The starting design is an antibody Fv that sits on the β-sheet face of its target, the small ribosomal subunit protein bS6 from Bacillota.

Target: MRPYELMYIVRPDIEEEKLTQVIEKFSNLIVKEGGEVTKTDKWGKRKLAYVINDKWSEGFYTLVHFNGQPEVVNELDRVMKLTEDVVRHMITRIEE

Starting design: VH: QVQLVQSGAEVKKPGASVKVSCKAFGYTNLLFSIHWVRQAPGQGLEWVGWILLFTGLTNYAQKFQGRVTMTRDTSISTAYMELSRLRSDDTAVYYCARENLALKRFSIWGQGTMVTVSS VL: DIQMTQSPSSVSASVGDRVTIACRASESISNNLNWYQQRPGKAPQLLIYAASNLRSGVPSRFSGSGSGTDFTLTINSLQPEDFATYYCQQTYTFTSTFGGGTKLEIK

Predicted starting complex, target first:
């Protein structure tokens, strides 16, 4: 198992309850694929330096630390690309 | 090894602006922030602000609100700090430092850029 | 903003001495406290993170302790290369805050 960091941004007009469901969805996906979530850090609604998808200049930032195998990362990346509420994401291996 | 390389020393007059660059070498991952920290001669470290390279999100120390602008160019892995309306007490060495968001520490620092503001 | 207070502002000591430097936060920061060493004319270097963890390559004569508001950096058996200025840093909030520094001078 290797340590990874995920940041993703959810569209700013999402309802609070729906945002909670999105956050839980990805935490549950990590666990389902054999990973372990070690931290979830909710930064709240923040600006972006540019407009994403010609629509969004802000969004809800969530930072997730997890341990897993590369297969978890691949599935997480795939599902995030298919999740309409997620406007941007990046997954990277944690290293000094 | 990741390295941060800063632009060269600057001499400016009061009222001018300065823009310092900080280029990251060693990988193309954007999930880190660049912090700017200055140190006036004989003084301690003073945090100026940070920028997240992934999205360009910034946070500035209240003292610098309205005078500092931090930007980045992700295609060349470079962060910039511009400080406007310079005055003599802005004379300092300006450091950039890298923080991996998960690690919450400044393990990699640039070499520093001396900015001298004199009439 | 969280205020970080270091004491003493300077200390004079000899090679072989044990030195303790204090850092106090204005509110609880849990273990979100780093220590940096800065030699004259050089950028700061990370020594200790999360209050007590030594960065790889830092000599074991350095140690950190504390949690909440009160933190210490201890240097056992000072070496000539340890004469420098030391800074604490809180990482609990987005607004990073440094202590005022402690200059360690040769006696």
């Amino acid at each position: 198992m290797r340590p990874y960091e995920l940041m993703y941004i959810v569209r700013p007009d999402i309802e609070e309850e729906k945002l909670t469901q999105v956050i839980e969805k990805f935490s549950n996906l990590i666990v389902k694929e054999g990973g372990e979530v070690t931290k979830t850090d909710k930064w709240g609604k923040r600006k972006l330096a540019y407009v994403i998808n010609d629509k969004w200049s802000e969004g809800f930032y969530t930072l997730v630390h997890f341990n897993g195998q590369p297969e978890v990362v691949n599935e997480l990346d795939r599902v995030m690309k298919l999740t309409e509420d997620v406007v941007r994401h990046m997954i990277t291996r944690i290293e000094e | 090894q990741v390295q941060l390389v800063q632009s060269g020393a600057e001499v400016k007059k009061p009222g001018a602006s300065v823009k310092v660059s900080c280029k990251a070498f060693g990988y193309t991952n954007l999930l880190f922030s660049i912090h700017w920290v200055r140190q006036a001669p004989g003084q301690g470290l003073e945090w100026v602000g940070w920028i997240l390279l992934f999205t360009g999100l910034t946070n500035y120390a209240q003292k610098f609100q309205g005078r500092v602008t931090m930007t980045r160019d992700t295609s060349i892995s470079t962060a910039y700090m511009e400080l406007s309306r310079l005055r003599s007490d802005d004379t300092a060495v300006y450091y950039c430092a890298r923080e991996n968001l998960a690690l919450k520490r400044f393990s990699i620092w640039g070499q520093g850029t001396m900015v001298t503001v004199s009439s | 903003d969280i205020q970080m207070t270091q004491s003493p502002s300077s200390v004079s000591a000899s090679v072989g001495d044990r030195v303790t430097i204090a850092c106090r936060a204005s509110e609880s920061i849990s273990n979100n406290l780093n220590w940096y060493q800065q030699r004259p004319g050089k950028a700061p270097q990370l020594l200790i993170y999360a209050a007590s963890n030594l960065r790889s390559g830092v000599p074991s004569r350095f140690s950190g302790s504390g949690s909440g508001t009160d933190f210490t950096l201890t240097i056992n058996s000072l070496q000539p290369e340890d004469f420098a200025t030391y800074y604490c840093q809180q990482t609990y909030t987005f607004t990073s805050t440094f202590g005022g520094g402690t200059k360690l001078e040769i006696k």

Every structure and effect described here comes from computer prediction, and none has been measured. Binder residues are marked heavy or light and numbered sequentially along each chain; all other residues are the target's.

Heavy Leu31 and heavy Phe54 cover the target's Met7 and Met90, while heavy Trp50, heavy Leu57, heavy Leu101 and light Phe94 surround Trp43. Heavy Thr55 hydrogen-bonds to Tyr61 and the Ala49 backbone, and heavy Arg105 forms a salt bridge with Glu96.

Does heavy Trp50→Ile + heavy Phe54→Glu cost us any predicted binding? In CDR-H2, the tryptophan rests on Trp43, and the phenylalanine lies against Met7, Arg88, His89 and Met90.

Result: Yes, a great deal is predicted to be lost. The mutant has no reliable placement on the target. Losing two aromatic rings and bringing a charge near the methionines could both contribute.

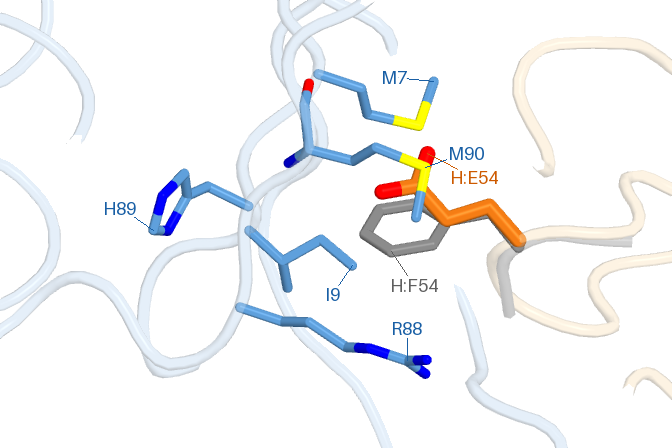
Heavy Phe54→Glu is laid onto the earlier pose beside Met7, Arg88 and Met90, with the old side chain gray, the new one orange and target residues blue. In every panel, a dashed line is a polar contact in that particular model; some don't hold up in repeat predictions, and the text doesn't count them.

Is heavy Phe54→Trp + heavy Ala102→Ser a gain, a loss or neutral? The phenylalanine covers the methionine patch, and the CDR-H3 alanine touches Glu5, His65 and Ile94.

Result: A predicted gain, and both swaps are kept. The tryptophan extends to Ile9, and the serine adds a side-chain hydrogen bond to Glu5. Either the broader ring or the new hydroxyl could be responsible.

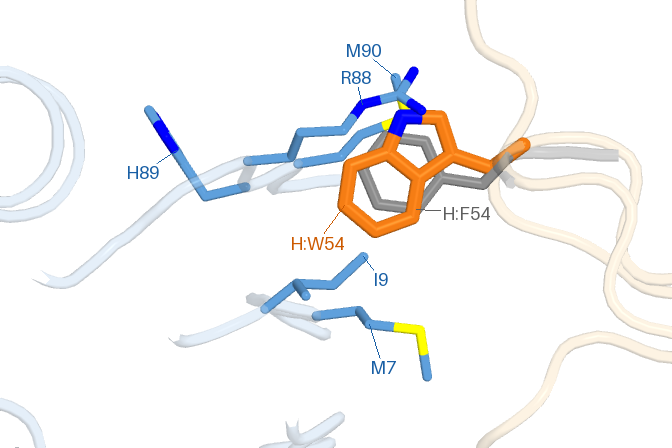
Heavy Phe54→Trp is shown with Met7, Ile9, Arg88, His89 and Met90.

Is light Asn32→Tyr + light Tyr92→Lys worth pursuing? Neither original residue, in CDR-L1 and CDR-L3 respectively, has a lasting contact with the target.

Result: Yes, it is predicted to bind better and becomes the best design so far. Light Tyr32 hydrogen-bonds to Lys39, while light Lys92 finds no steady partner. The tyrosine's longer reach is a plausible cause, though the swaps are not tested separately.

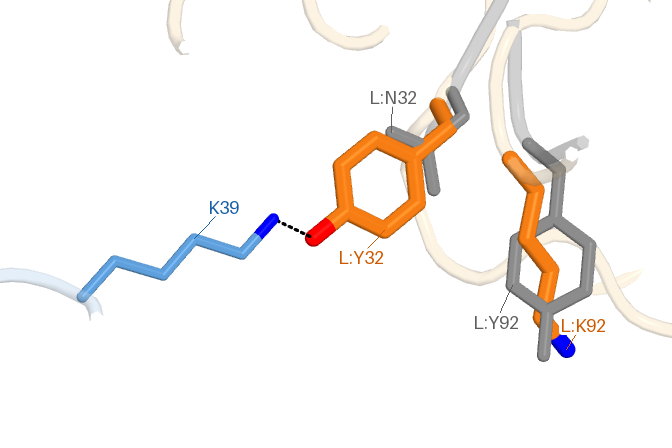
Light Asn32→Tyr + light Tyr92→Lys is shown with Lys39.

What happens if we introduce heavy Ser33→Leu? This CDR-H1 serine makes no consistent contact with the target.

Result: Predicted binding stays put, and the swap is not kept. The leucine also fails to engage the target, so its added bulk seems to go unused.

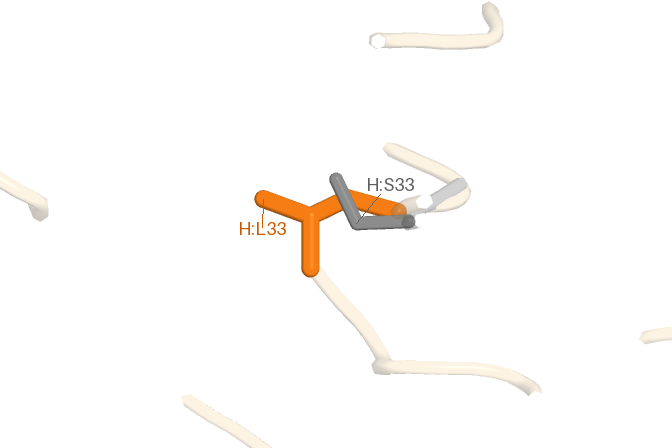
Heavy Ser33→Leu is shown with no target residue near enough to draw.

Does heavy Gly56→Arg + light Phe94→Arg favour or disfavour modelled binding? The glycine grazes Ala49, and the phenylalanine leans on Trp43 and Arg46.

Result: It is predicted to disfavour binding and is dropped. Heavy Arg56 meets Ala49 and Tyr50, but heavy Thr55 loses its Leu48 contact and its backbone bond to Ala49. Light Arg94 keeps Trp43 and forms a salt bridge with Asp41, yet sits near the positive Arg46. Repulsion, or a loop disturbed by losing its glycine, may outweigh the new contacts.

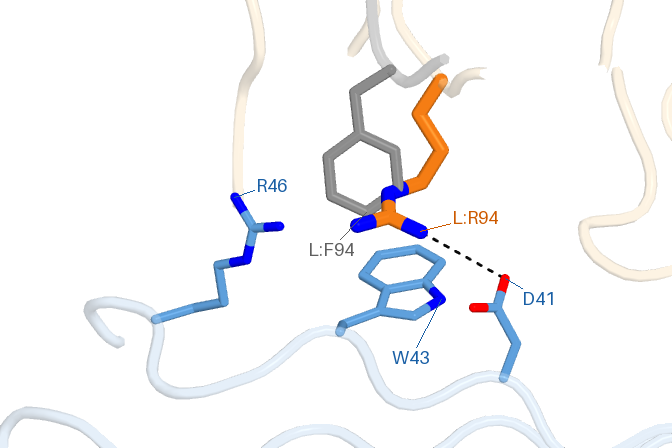
Light Phe94→Arg is shown with Asp41, Trp43 and Arg46.

Does heavy Asn29→Ser + heavy Leu30→Asp cost us anything? The asparagine touches Met90 and hydrogen-bonds to Thr92, while the leucine now only brushes Met90.

Result: No cost; predicted binding holds, though the pair is not adopted. Serine preserves the hydrogen bond, and aspartate stays at the fringe of Met90, where water can probably still surround its charge.

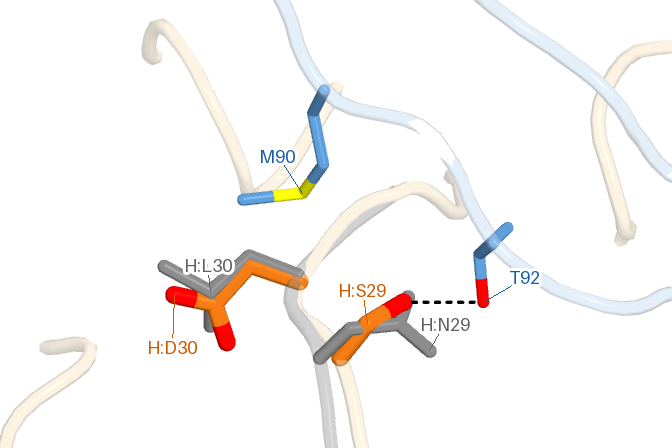
Heavy Asn29→Ser + heavy Leu30→Asp is shown with Met90 and Thr92.

Would you label heavy Asn100→Ser + heavy Ser107→Met a gain, a loss or neutral? In CDR-H3, the asparagine skims Glu5, Ile94 and Glu95, and heavy Ser107 hydrogen-bonds to Glu96.

Result: Neutral in the prediction, so neither swap stays. Heavy Ser100 remains marginal, and the methionine lies against Glu96 without the hydrogen bond, perhaps an even trade.

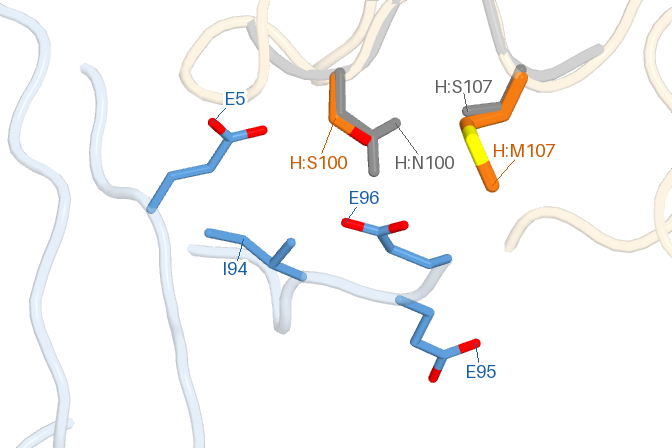
Heavy Asn100→Ser + heavy Ser107→Met is shown with Glu5, Ile94, Glu95 and Glu96.

Is the heavy Asn29→Phe + heavy Leu31→Gln mutant worth pursuing? The asparagine bonds to Thr92, and the leucine nestles among Glu5, Met7, Met90 and Thr92.

Result: No, it is expected to bind worse than the best design so far. The phenylalanine makes no stable contact, and the glutamine retains only Thr92. Withdrawing a nonpolar side chain from the methionines probably hurts, though the lost hydrogen bond may too.

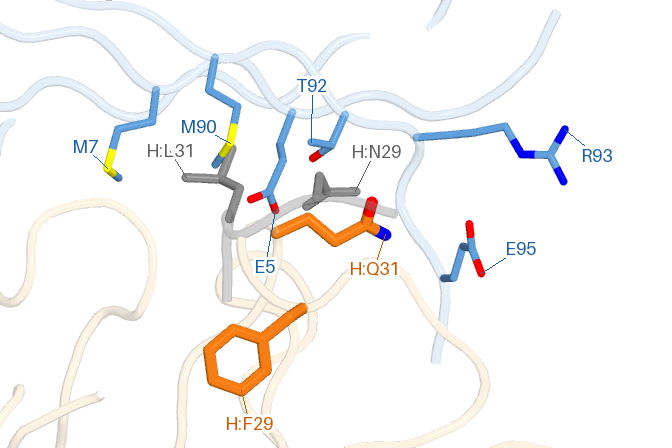
Heavy Asn29→Phe + heavy Leu31→Gln is shown with Glu5, Met7, Met90 and Thr92.

What happens with heavy Asn29→Ser + heavy Leu53→Met? The asparagine contacts Met90 and Thr92, whereas the CDR-H2 leucine has no regular partner on the target.

Result: Computed binding is about the same, and the mutant is set aside. The methionine does not engage, and this time the serine only grazes Met90 and Thr92, suggesting that the Thr92 hydrogen bond is dispensable.

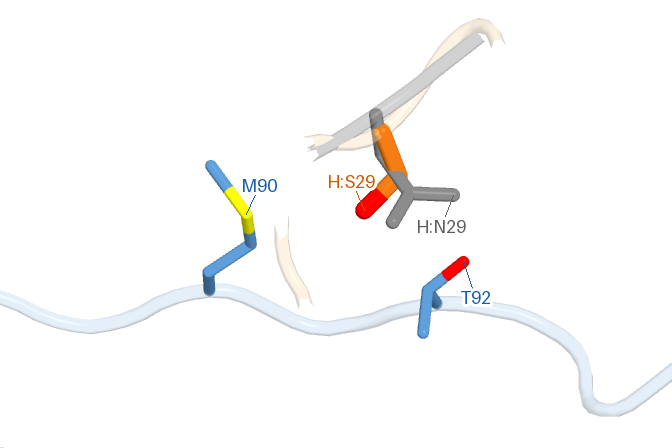
Heavy Asn29→Ser is shown with Met90 and Thr92.

Does heavy Asn100→Arg + heavy Leu101→Asn favour or disfavour predicted binding? Heavy Asn100 hardly meets the target, while the leucine presses on Met7, Trp43 and Leu63.

Result: It disfavours binding in the model and is discarded. Both new residues make only glancing contact, and hydrogen bonds elsewhere to Glu5, Thr92 and Glu96 disappear. Losing the leucine's hydrophobic packing is a likely cause, but the arginine may share the blame.

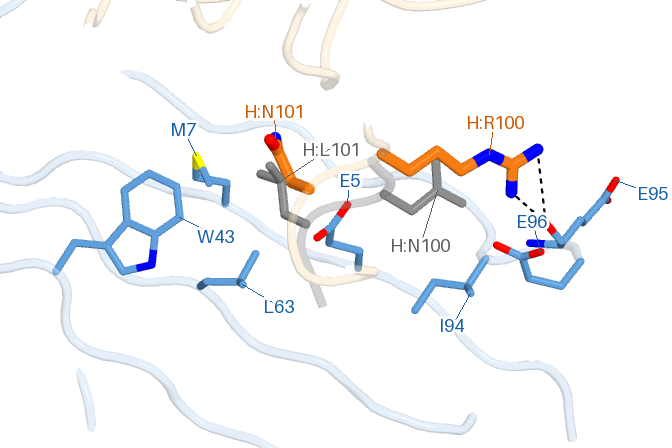
Heavy Asn100→Arg + heavy Leu101→Asn is shown with Met7, Trp43, Leu63, Ile94 and Glu95.

Does heavy Trp54→Met cost us anything? The tryptophan spans Met7, Ile9, Arg88, His89 and Met90.

Result: No, predicted binding holds, and the best design so far keeps its tryptophan. Methionine reaches the same residues except Ile9, and its backbone hydrogen-bonds to Arg88. A long, flexible nonpolar chain can apparently stand in for a ring.

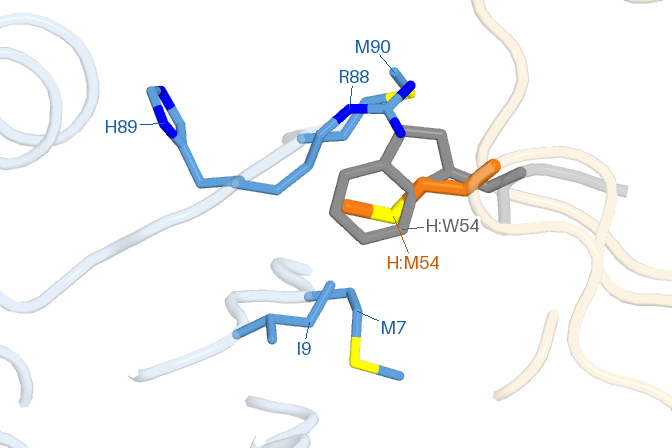
Heavy Trp54→Met is shown with Met7, Ile9, Arg88, His89 and Met90.

Is heavy Trp54→Ile a gain, a loss or neutral? It replaces the same ring lying across Met7, Ile9 and the strand from Arg88 to Met90.

Result: A large predicted loss, so it is dropped. Isoleucine holds only Arg88 and Met90, and heavy Trp50 loses Trp43. Being hydrophobic seems insufficient: a short, β-branched side chain probably cannot span this patch as methionine does.

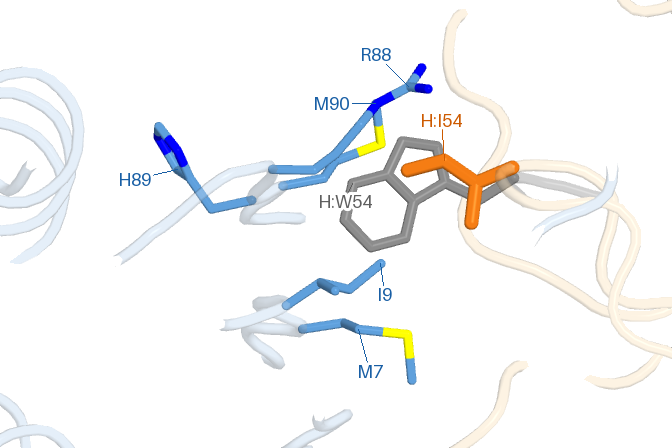
Heavy Trp54→Ile is shown with Met7, Ile9, Arg88, His89 and Met90.

Is heavy Leu57→Phe + heavy Ser107→Phe worth pursuing? The leucine touches Trp43, Arg46 and Tyr61, and the serine bonds to Glu96.

Result: Not for binding, which is predicted to be unchanged. Heavy Phe57 keeps Trp43 and Arg46 but gives up Tyr61, while heavy Phe107 rests on Glu96. The larger rings appear to exchange contacts without net benefit.

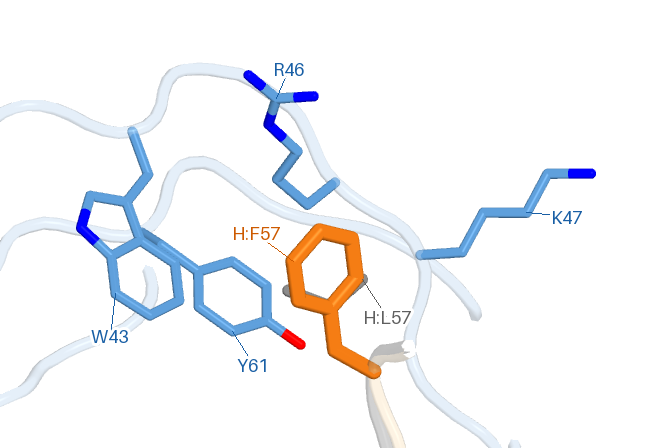
Heavy Leu57→Phe is shown with Trp43, Arg46, Lys47 and Tyr61.

What happens if we introduce heavy Asn100→Ile? The asparagine lies at the edge of Glu5, Ile94 and Glu95.

Result: Predicted binding increases, and the swap is carried forward. The isoleucine settles against Ile94, and neighbouring heavy Leu101 gains a backbone hydrogen bond to Glu5. A compact nonpolar side chain probably suits Ile94 better than asparagine, serine or arginine does.

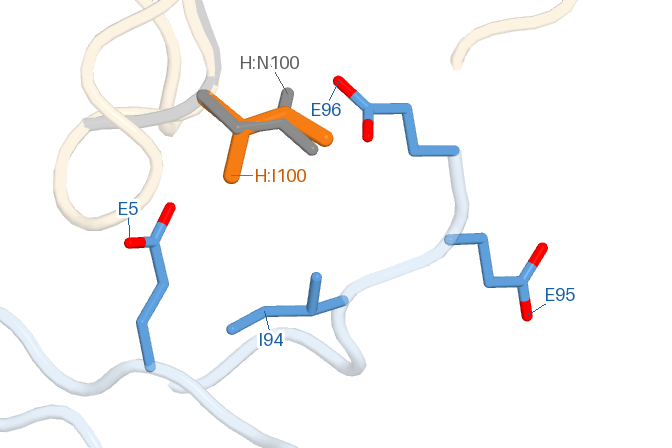
Heavy Asn100→Ile is shown with Glu5, Ile94, Glu95 and Glu96.

Does heavy Trp54→Lys favour or disfavour modelled binding? The tryptophan still covers Met7, Ile9, Arg88, His89 and Met90.

Result: It strongly disfavours predicted binding and is not kept. The complex is too uncertain for its contacts to be read. Lysine has methionine's reach, but would presumably put a positive charge on a nonpolar patch beside Arg88.

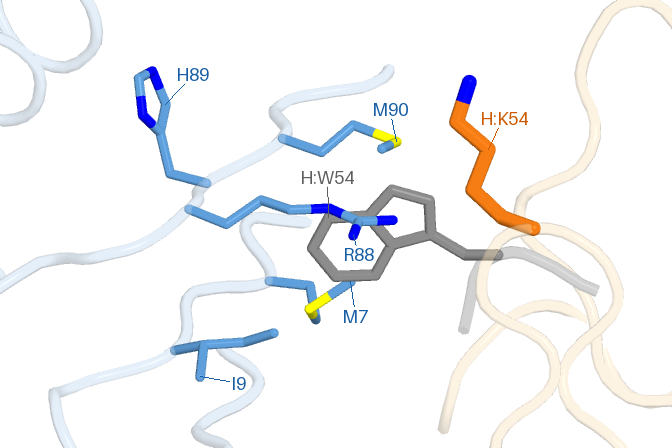
Heavy Trp54→Lys is shown with Met7, Ile9, Arg88, His89 and Met90.

The best design overall carries heavy Phe54→Trp + heavy Asn100→Ile + heavy Ala102→Ser + light Asn32→Tyr + light Tyr92→Lys. It is predicted to bind far better than the start, with a confidently modelled interface.

Final design: VH: QVQLVQSGAEVKKPGASVKVSCKAFGYTNLLFSIHWVRQAPGQGLEWVGWILLWTGLTNYAQKFQGRVTMTRDTSISTAYMELSRLRSDDTAVYYCAREILSLKRFSIWGQGTMVTVSS VL: DIQMTQSPSSVSASVGDRVTIACRASESISNYLNWYQQRPGKAPQLLIYAASNLRSGVPSRFSGSGSGTDFTLTINSLQPEDFATYYCQQTKTFTSTFGGGTKLEIK

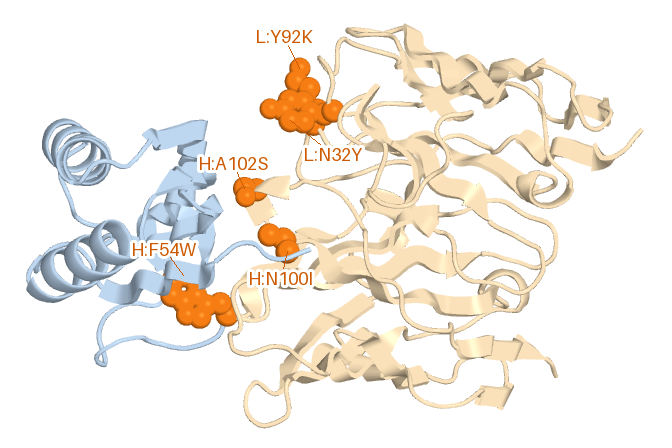
The final complex is shown with the target pale blue, the binder pale orange and the changed side chains as orange spheres.

The predictions favour a binder that covers the target's exposed hydrophobic sheet. Heavy position 54 needs a large or long uncharged side chain, such as tryptophan or methionine, over Met7 and Met90. Leucines at heavy 31 and 101 appear to support that core, isoleucine at heavy 100 extends it to Ile94, and the aromatic heavy Trp50 and light Phe94 are best left against Trp43. Around the rim, hydroxyls at heavy 102 and light 32 suit Glu5 and Lys39, although each arrives with a second swap.

The predictions argue against a charge or a short branched side chain at heavy 54. Less certainly, since the evidence comes from paired swaps, they also discourage polar replacements for the core leucines, a positive charge beside Arg46, and bulk at heavy Gly56.